Side-chain swaps in a minibinder for a stress-response A/B barrel protein

The binder covers a surface where a helix, a loop and a strand lie together on its target, a stress-response A/B barrel domain-containing protein from Actinomycetes. This surface mixes nonpolar side chains, charged groups and exposed backbone. The 68-residue binder meets it with two helices and the loop between them.

Target sequence: MIRNVVLGRIDPDATEEVRFGLDTGLLGLAGMRPAGLVGPMRIGFDAGLREGGWSFAITNDWVDAAAYQAYDVDPEHGEFRALVGRACLEVARVQFETPDLPPDDHDPALPTDPEPLGL

Starting binder: SIEKLKRKIHNYKLMLLIALEQLDKALENGEPESEIEYLEKEIEILKKKIEELEKELEELKKKAEASQ

Predicted structure:
């Protein structure tokens, strides 16, 4: 599985038009369900726990690299990405491999006793 | 500041709008129950956070009025 992480630093001098574009772009990205997306796209704003942080993060998970690459060049994604980018002084990106865990009801917090009595 | 808090409330309301639309699509598409439960929990947390921030904003507004 591929995890894509995007961080944005919002331009403090962005106009209301540009900030509306940010809202539109984030809502548009979060509403996409491209092939190979695993779970919902995630968007969050900085909680203010440390100084000098980024303004927001976007994360999304993909079954494989090919699914991510198709998303990366998707014209709909490109439109929303441009709206978000216009509002930012800086954007950082990373795509990394993560364990491909089954999506079923196995709770990883359950005790790992040698022979659990039930599943 | 009042303006910084208003911006934070706006951002949380946008996150709530996003989560509500994602839940609607997940239900329409028949996504797994685990995704539905995740989105429902997120919505509940966001609503509580917005309520807390709005109370904080009201307190700041009262404090600013008392200083005039």
């Amino acid at each position: 599985m591929i995890r894509n992480v995007v961080l944005g630093r919002i331009d403090p001098d962005a106009t209301e038009e540009v900030r509306f574009g940010l809202d539109t772009g984030l809502l548009g990205l979060a509403g996409m369900r491209p092939a190979g997306l695993v779970g919902p796209m995630r968007i969050g704003f900085d909680a203010g726990l440390r100084e000098g942080g980024w303004s927001f993060a976007i994360t999304n998970d993909w079954v494989d690299a090919a699914a991510y690459q198709a998303y990366d060049v998707d014209p709909e994604h490109g439109e929303f990405r441009a709206l978000v980018g216009r509002a930012c002084l800086e954007v950082a990106r990373v795509q990394f491999e993560t364990p491909d865990l089954p999506p079923d009801d196995h709770d990883p917090a359950l005790p790992t006793d040698p022979e659990p009595l039930g599943l | 500041s009042i303006e910084k808090l208003k911006r934070k409330i706006h951002n949380y309301k946008l996150m709530l709008l996003i989560a509500l639309e994602q839940l609607d699509k997940a239900l329409e598409n028949g996504e797994p129950e685990s995704e539905i439960e995740y989105l429902e929990k997120e919505i509940e947390i966001l609503k509580k956070k917005i309520e807390e921030l709005e109370k904080e904003l009201e307190e700041l507004k009262k404090k600013a009025e008392a200083s005039q």

Every structure and outcome here is a computed view of the interface, and none comes from a laboratory measurement. Each mutant is made from the running best, initially the starting binder, and compared with it. Residues belong to the binder unless marked as the target's.

1. R7E and N11M alter the first helix, where R7 lies near the like-charged target R19 and N11 rests on target F45. The mutant is disfavored by the calculation and set aside. E7 forms a salt bridge with target R19 and M11 keeps the phenylalanine contact, so the contacts do not explain the decline.

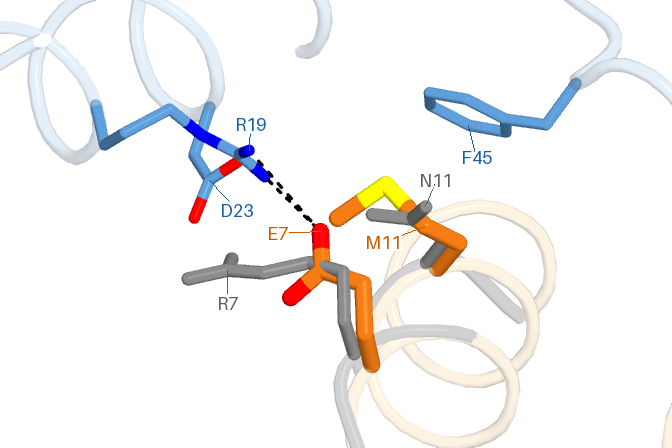
R7E and N11M near target R19, D23 and F45, with old side chains gray, new ones orange and target residues blue. Throughout, dashed lines are the polar contacts of just the one model drawn; the discussion ignores those that don't recur across predictions.

2. Q22M is paired with N29W. Q22 lies against target A30 and hydrogen-bonds to the backbone of target A30 and M41, while N29 grazes target R33. The pair is predicted to be strongly deleterious and is dropped. The binder can no longer be placed reliably. Methionine cannot reproduce the amide's hydrogen bonds, a plausible cause, although the tryptophan may contribute.

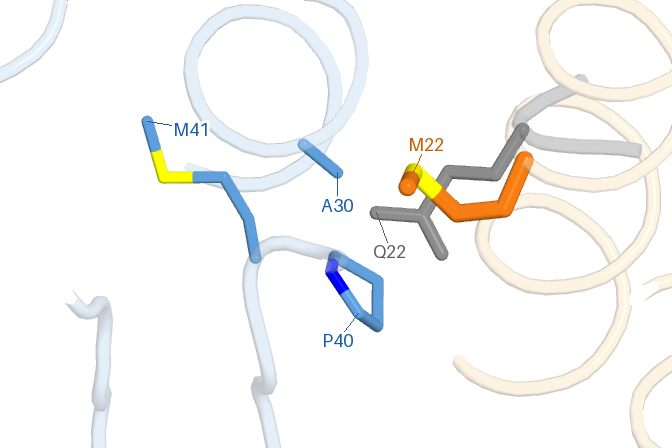
Q22M beside target A30, P40 and M41.

3. I18M changes a first-helix residue touching target L27 and A30, and E51A changes a second-helix residue with no lasting target contact. The mutant is superior by the score and becomes the running best. M18 retains the old partners and also reaches target L26 and I43. Its longer, unbranched chain probably fits better between the target's helix and strand, though the two swaps are not tested separately.

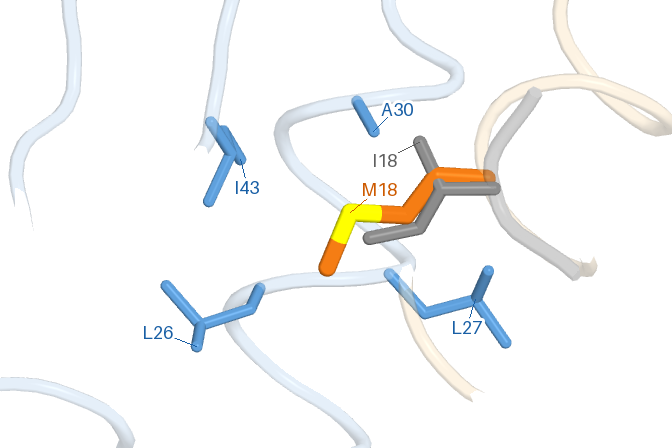
I18M among target L26, L27, A30 and I43.

4. Q22N shortens the amide bonded to the target backbone, while Y38K replaces a second-helix tyrosine that brushes target P40 and R42. The calculation strongly disfavors the pair, and neither is kept. The binder shifts, N22 hydrogen-bonds to target R33 instead, and K38 finds no steady partner. E31 and E35 lose their salt bridges to target R33. Asparagine may be too short to reach the backbone that glutamine engages.

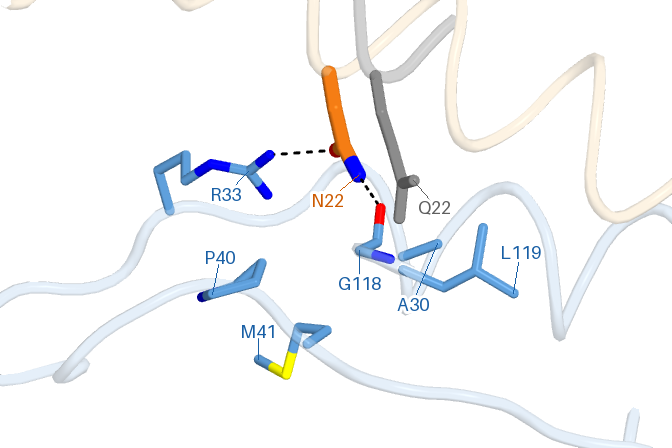
Q22N with target residues including A30, R33, P40 and M41.

5. L14I moves the branch point of a first-helix side chain lying against target D23, L27 and F45. The swap is predicted to be neutral, and leucine stays. I14 touches the same residues, suggesting that either nonpolar shape fits.

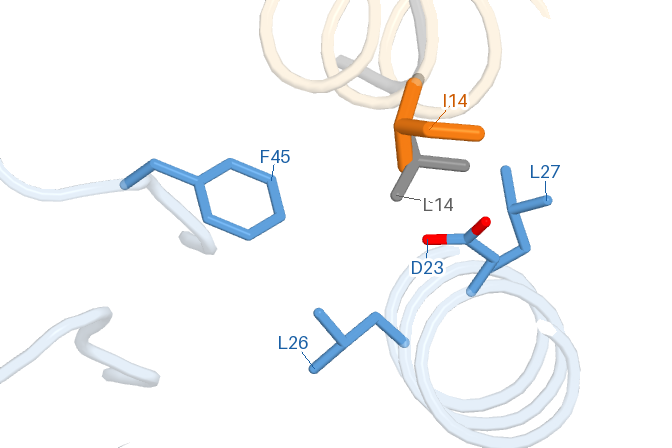
L14I beside target D23, L26, L27 and F45.

6. L14K puts a positive charge in place of the same leucine, beside target D23, L27 and F45. This mutant is far inferior by the score and is discarded. K14 forms a salt bridge with target D23 and still meets target F45, but the binder shifts, losing the hydrogen bonds from H10 to target D23 and from K25 to the backbone of target G31. The ion pair probably cannot repay the cost of placing a charge in partly nonpolar surroundings.

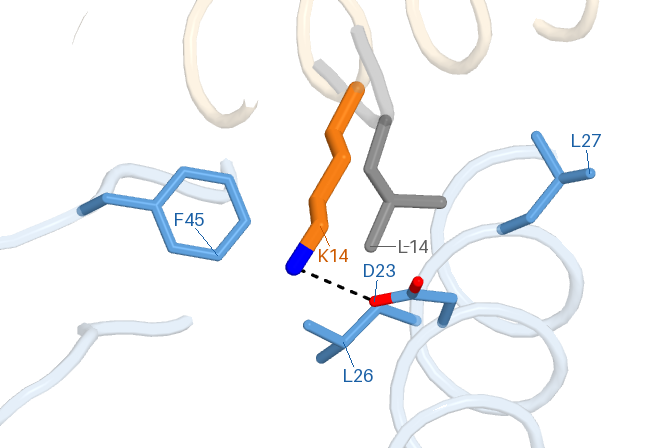
L14K beside target D23, L26, L27 and F45.

7. N29Y, E31D and L39H lie in and around the binder's loop. Beforehand, N29 grazes target R33, E31 lies along that arginine in a salt bridge, and L39 contacts target P40. The calculation favors the mutant, and all three swaps enter the running best. Y29 and K25 now rest against target R33, D31 preserves the salt bridge, and H39 stays on the proline, although E35 loses its contacts with both. Better packing around the arginine may explain the gain, but no single swap can be credited.

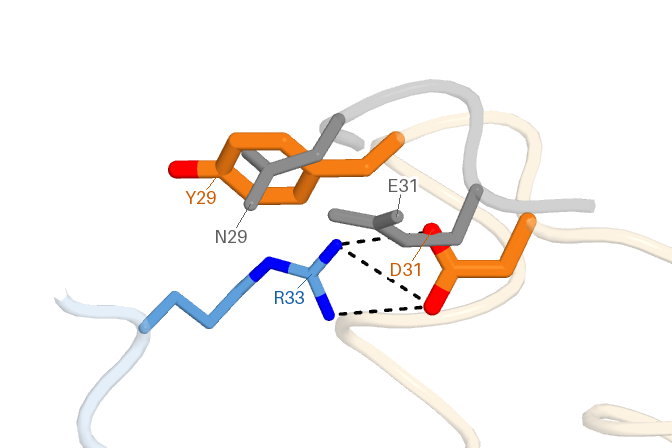
E31D and N29Y around target R33.

8. M18W, D31W and Y38D come together. M18 sits among target L26, L27, A30 and I43, D31 pairs with target R33, and Y38 touches target P40 and hydrogen-bonds to target R42. The combination is predicted to be highly deleterious and is not kept. No dependable arrangement of the complex emerges. Tryptophan may be too bulky at position 18, but the other swaps also remove bonding groups.

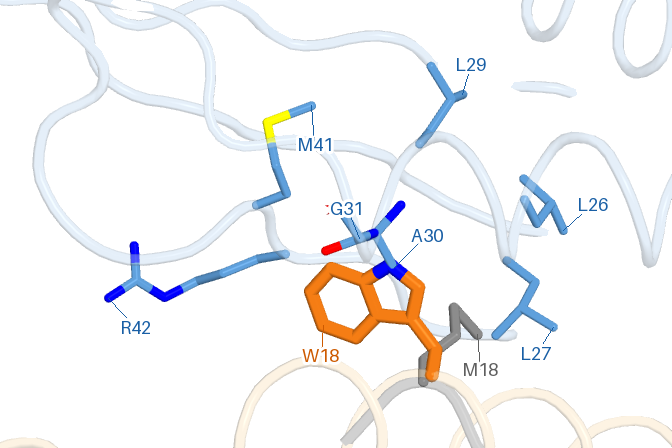
M18W laid onto the earlier design's pose, near target L26, L27, A30 and M41.

9. L14T and Y29W replace the leucine against target D23 and F45 and the tyrosine against target R33. The mutant is inferior by the score, so the running best stands. T14 keeps only target F45, H10 settles against target D23, and W29 still covers the arginine. The smaller, more polar threonine may fill its site poorly, though an effect of W29 cannot be excluded.

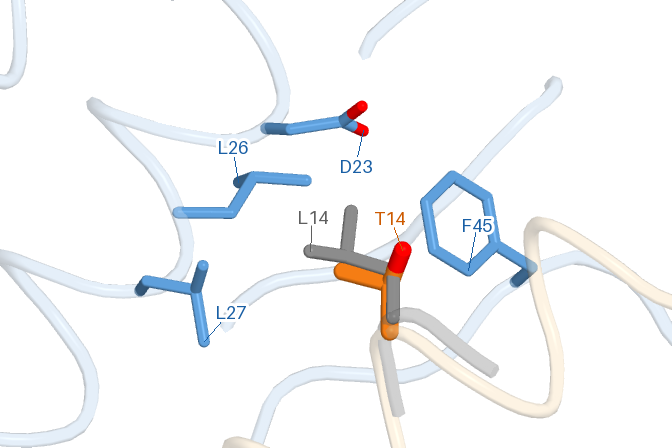
L14T beside target D23, L26, L27 and F45.

10. Y38E removes the ring that touches target P40 and the hydrogen bond to target R42. The score is essentially unchanged, and tyrosine is retained. E38 has no persistent target contact, and K25 loses its packing with target R33. The tyrosine's interactions therefore seem to add little.

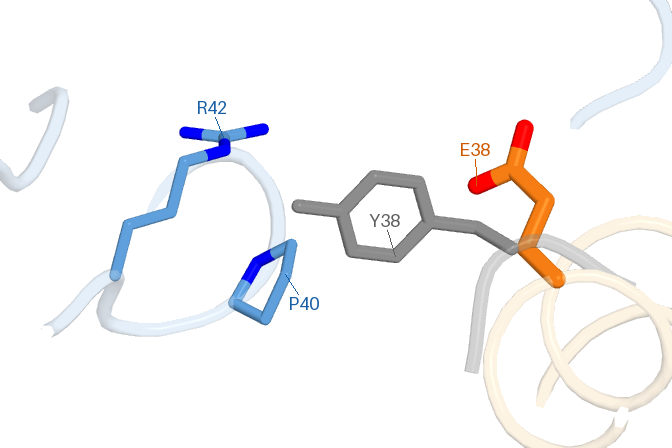
Y38E near target P40 and R42.

11. L17T alters a leucine that skims target L27, and Q22E turns the backbone-bonded amide into a carboxylate. The pair is strongly disfavored by the calculation and dropped. T17 rests on target L27, but E22 only brushes target A30, P40 and M41, and K25 loses its contacts with target G31 and R33. Glutamate has glutamine's length but cannot donate a hydrogen bond to a backbone carbonyl, which may account for much of the loss.

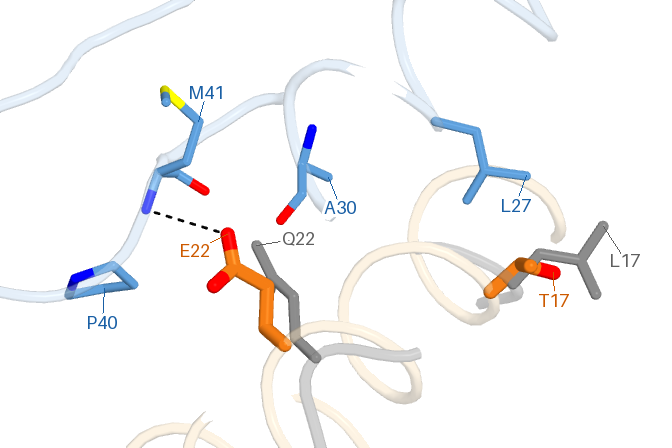
Q22E and L17T with target L27, A30, P40 and M41.

12. L14R puts arginine where leucine meets target D23 and F45. The swap is predicted to be strongly deleterious, and leucine remains. Like lysine, R14 pairs with target D23 and touches target F45, while H10 and K25 lose their hydrogen bonds. M15 also leaves target G44. Despite some new packing elsewhere, a long cation here appears to disturb the interface, perhaps by competing with H10 for the aspartate.

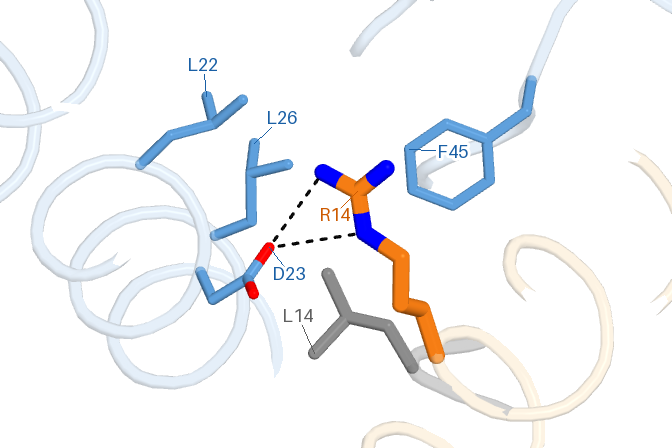
L14R beside target L22, D23, L26 and F45.

13. M18R replaces the methionine lying among target L26, L27, A30 and I43. Far inferior by the score, the mutant is discarded. The calculation finds no convincing placement for the binder, probably because this nonpolar pocket offers a buried charge nothing in exchange for lost water.

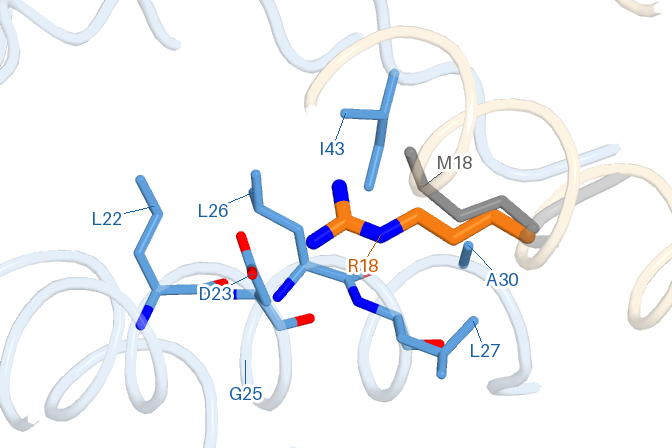
M18R laid onto the earlier design's pose, near target L26, L27, A30 and I43.

14. N11W enlarges the residue resting on target F45. The calculation shows no clear preference, so asparagine stays. W11 reaches target I10 as well as F45, and M18 and K25 gain contacts, but L14, M15 and Y38 lose packing with target F45, G44 and P40, respectively. The gains and losses may cancel.

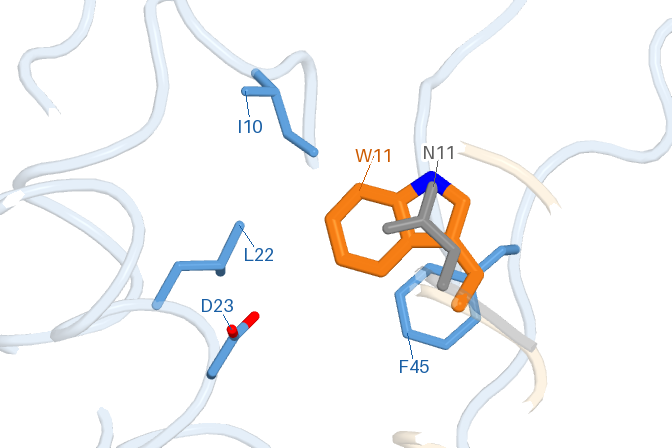
N11W with target I10, L22, D23 and F45.

15. E21L replaces a first-helix glutamate in light contact with target L27 and G31. The swap is predicted to be beneficial and joins the running best. L21 nestles against both residues, and K25 adds packing with target G31. Leucine and glycine present no charged partner to glutamate, so a nonpolar side chain probably suits this stretch of the target helix better.

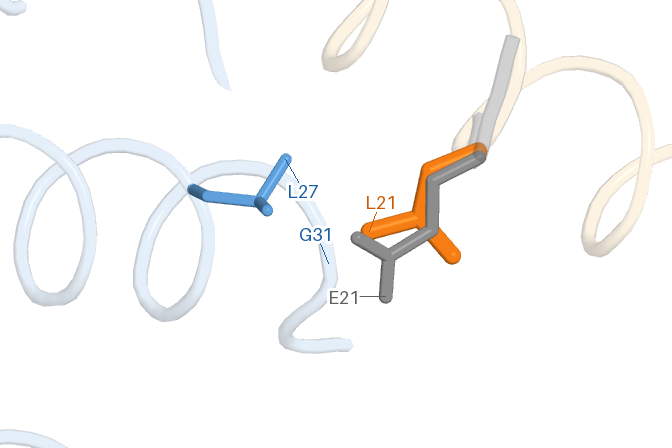
E21L against target L27 and G31.

16. M15L, Y29E and E37V are made together. M15 lies over target G44 and F45, Y29 covers target R33, and E37 has no regular target partner. The calculation disfavors the mutant, and none of its swaps is kept. L15 retains only target F45, E29 lies against the arginine and adds a salt bridge, and V37 stays out of contact. Leucine's shorter reach may matter, as may valine's low helix propensity.

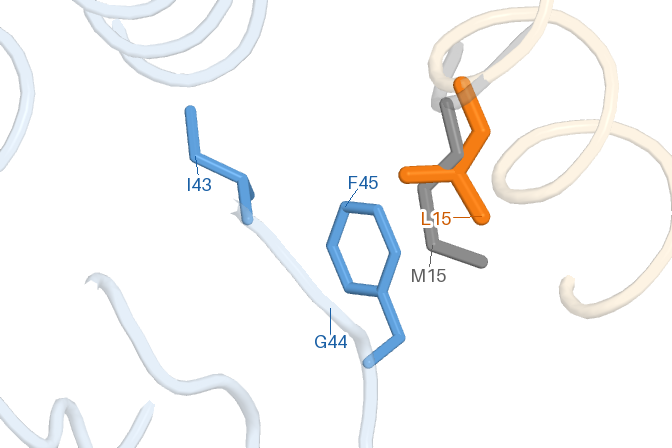
M15L beside target I43, G44 and F45.

17. K25L replaces a lysine that rests against target G31 and R33 and hydrogen-bonds to the glycine's backbone. The swap is predicted to be neutral, and lysine is kept. L25 preserves the packing without the hydrogen bond, suggesting that hydrocarbon contact is sufficient here.

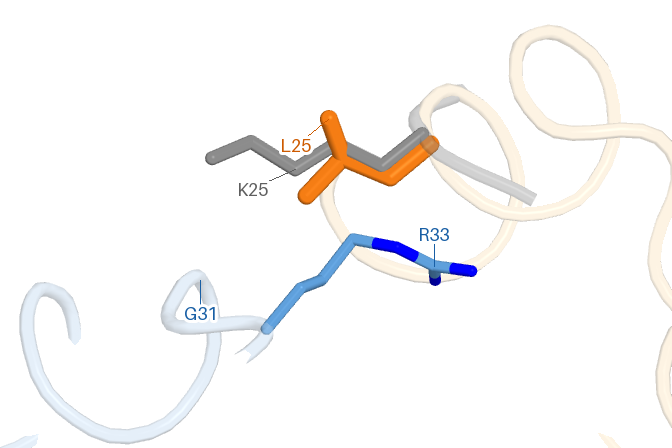
K25L beside target G31 and R33.

The best design overall is mutant 15, which carries I18M, E21L, N29Y, E31D, L39H and E51A. It is far superior to the starting binder by the score, and its interface is predicted with confidence.

Final binder: SIEKLKRKIHNYKLMLLMALLQLDKALEYGDPESEIEYHEKEIEILKKKIAELEKELEELKKKAEASQ

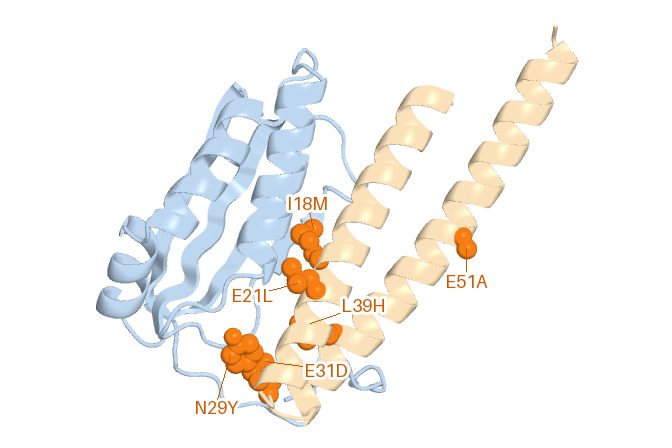
The whole final complex, with the target pale blue, the binder pale orange and side chains that differ from the start as orange spheres.

Against this target, the predictions favor a nonpolar face on the binder's first helix. This means leucine or isoleucine at 14 against target F45, methionine at 18 among target L26, L27, A30 and I43, and leucine at 21 against target L27 and G31. Methionine at 15 and especially glutamine at 22, whose amide reaches the target backbone, appear worth keeping, although each is changed only alongside other swaps. Tyrosine at 29 and aspartate at 31 around target R33, with histidine at 39 on target P40, are favored as a group. There is more latitude at 11, 25 and 38, which tolerate tryptophan, leucine and glutamate, respectively. The predictions argue against a positive charge at 14 or 18, against replacing the glutamine at 22, and against assuming that a new salt bridge makes a better design.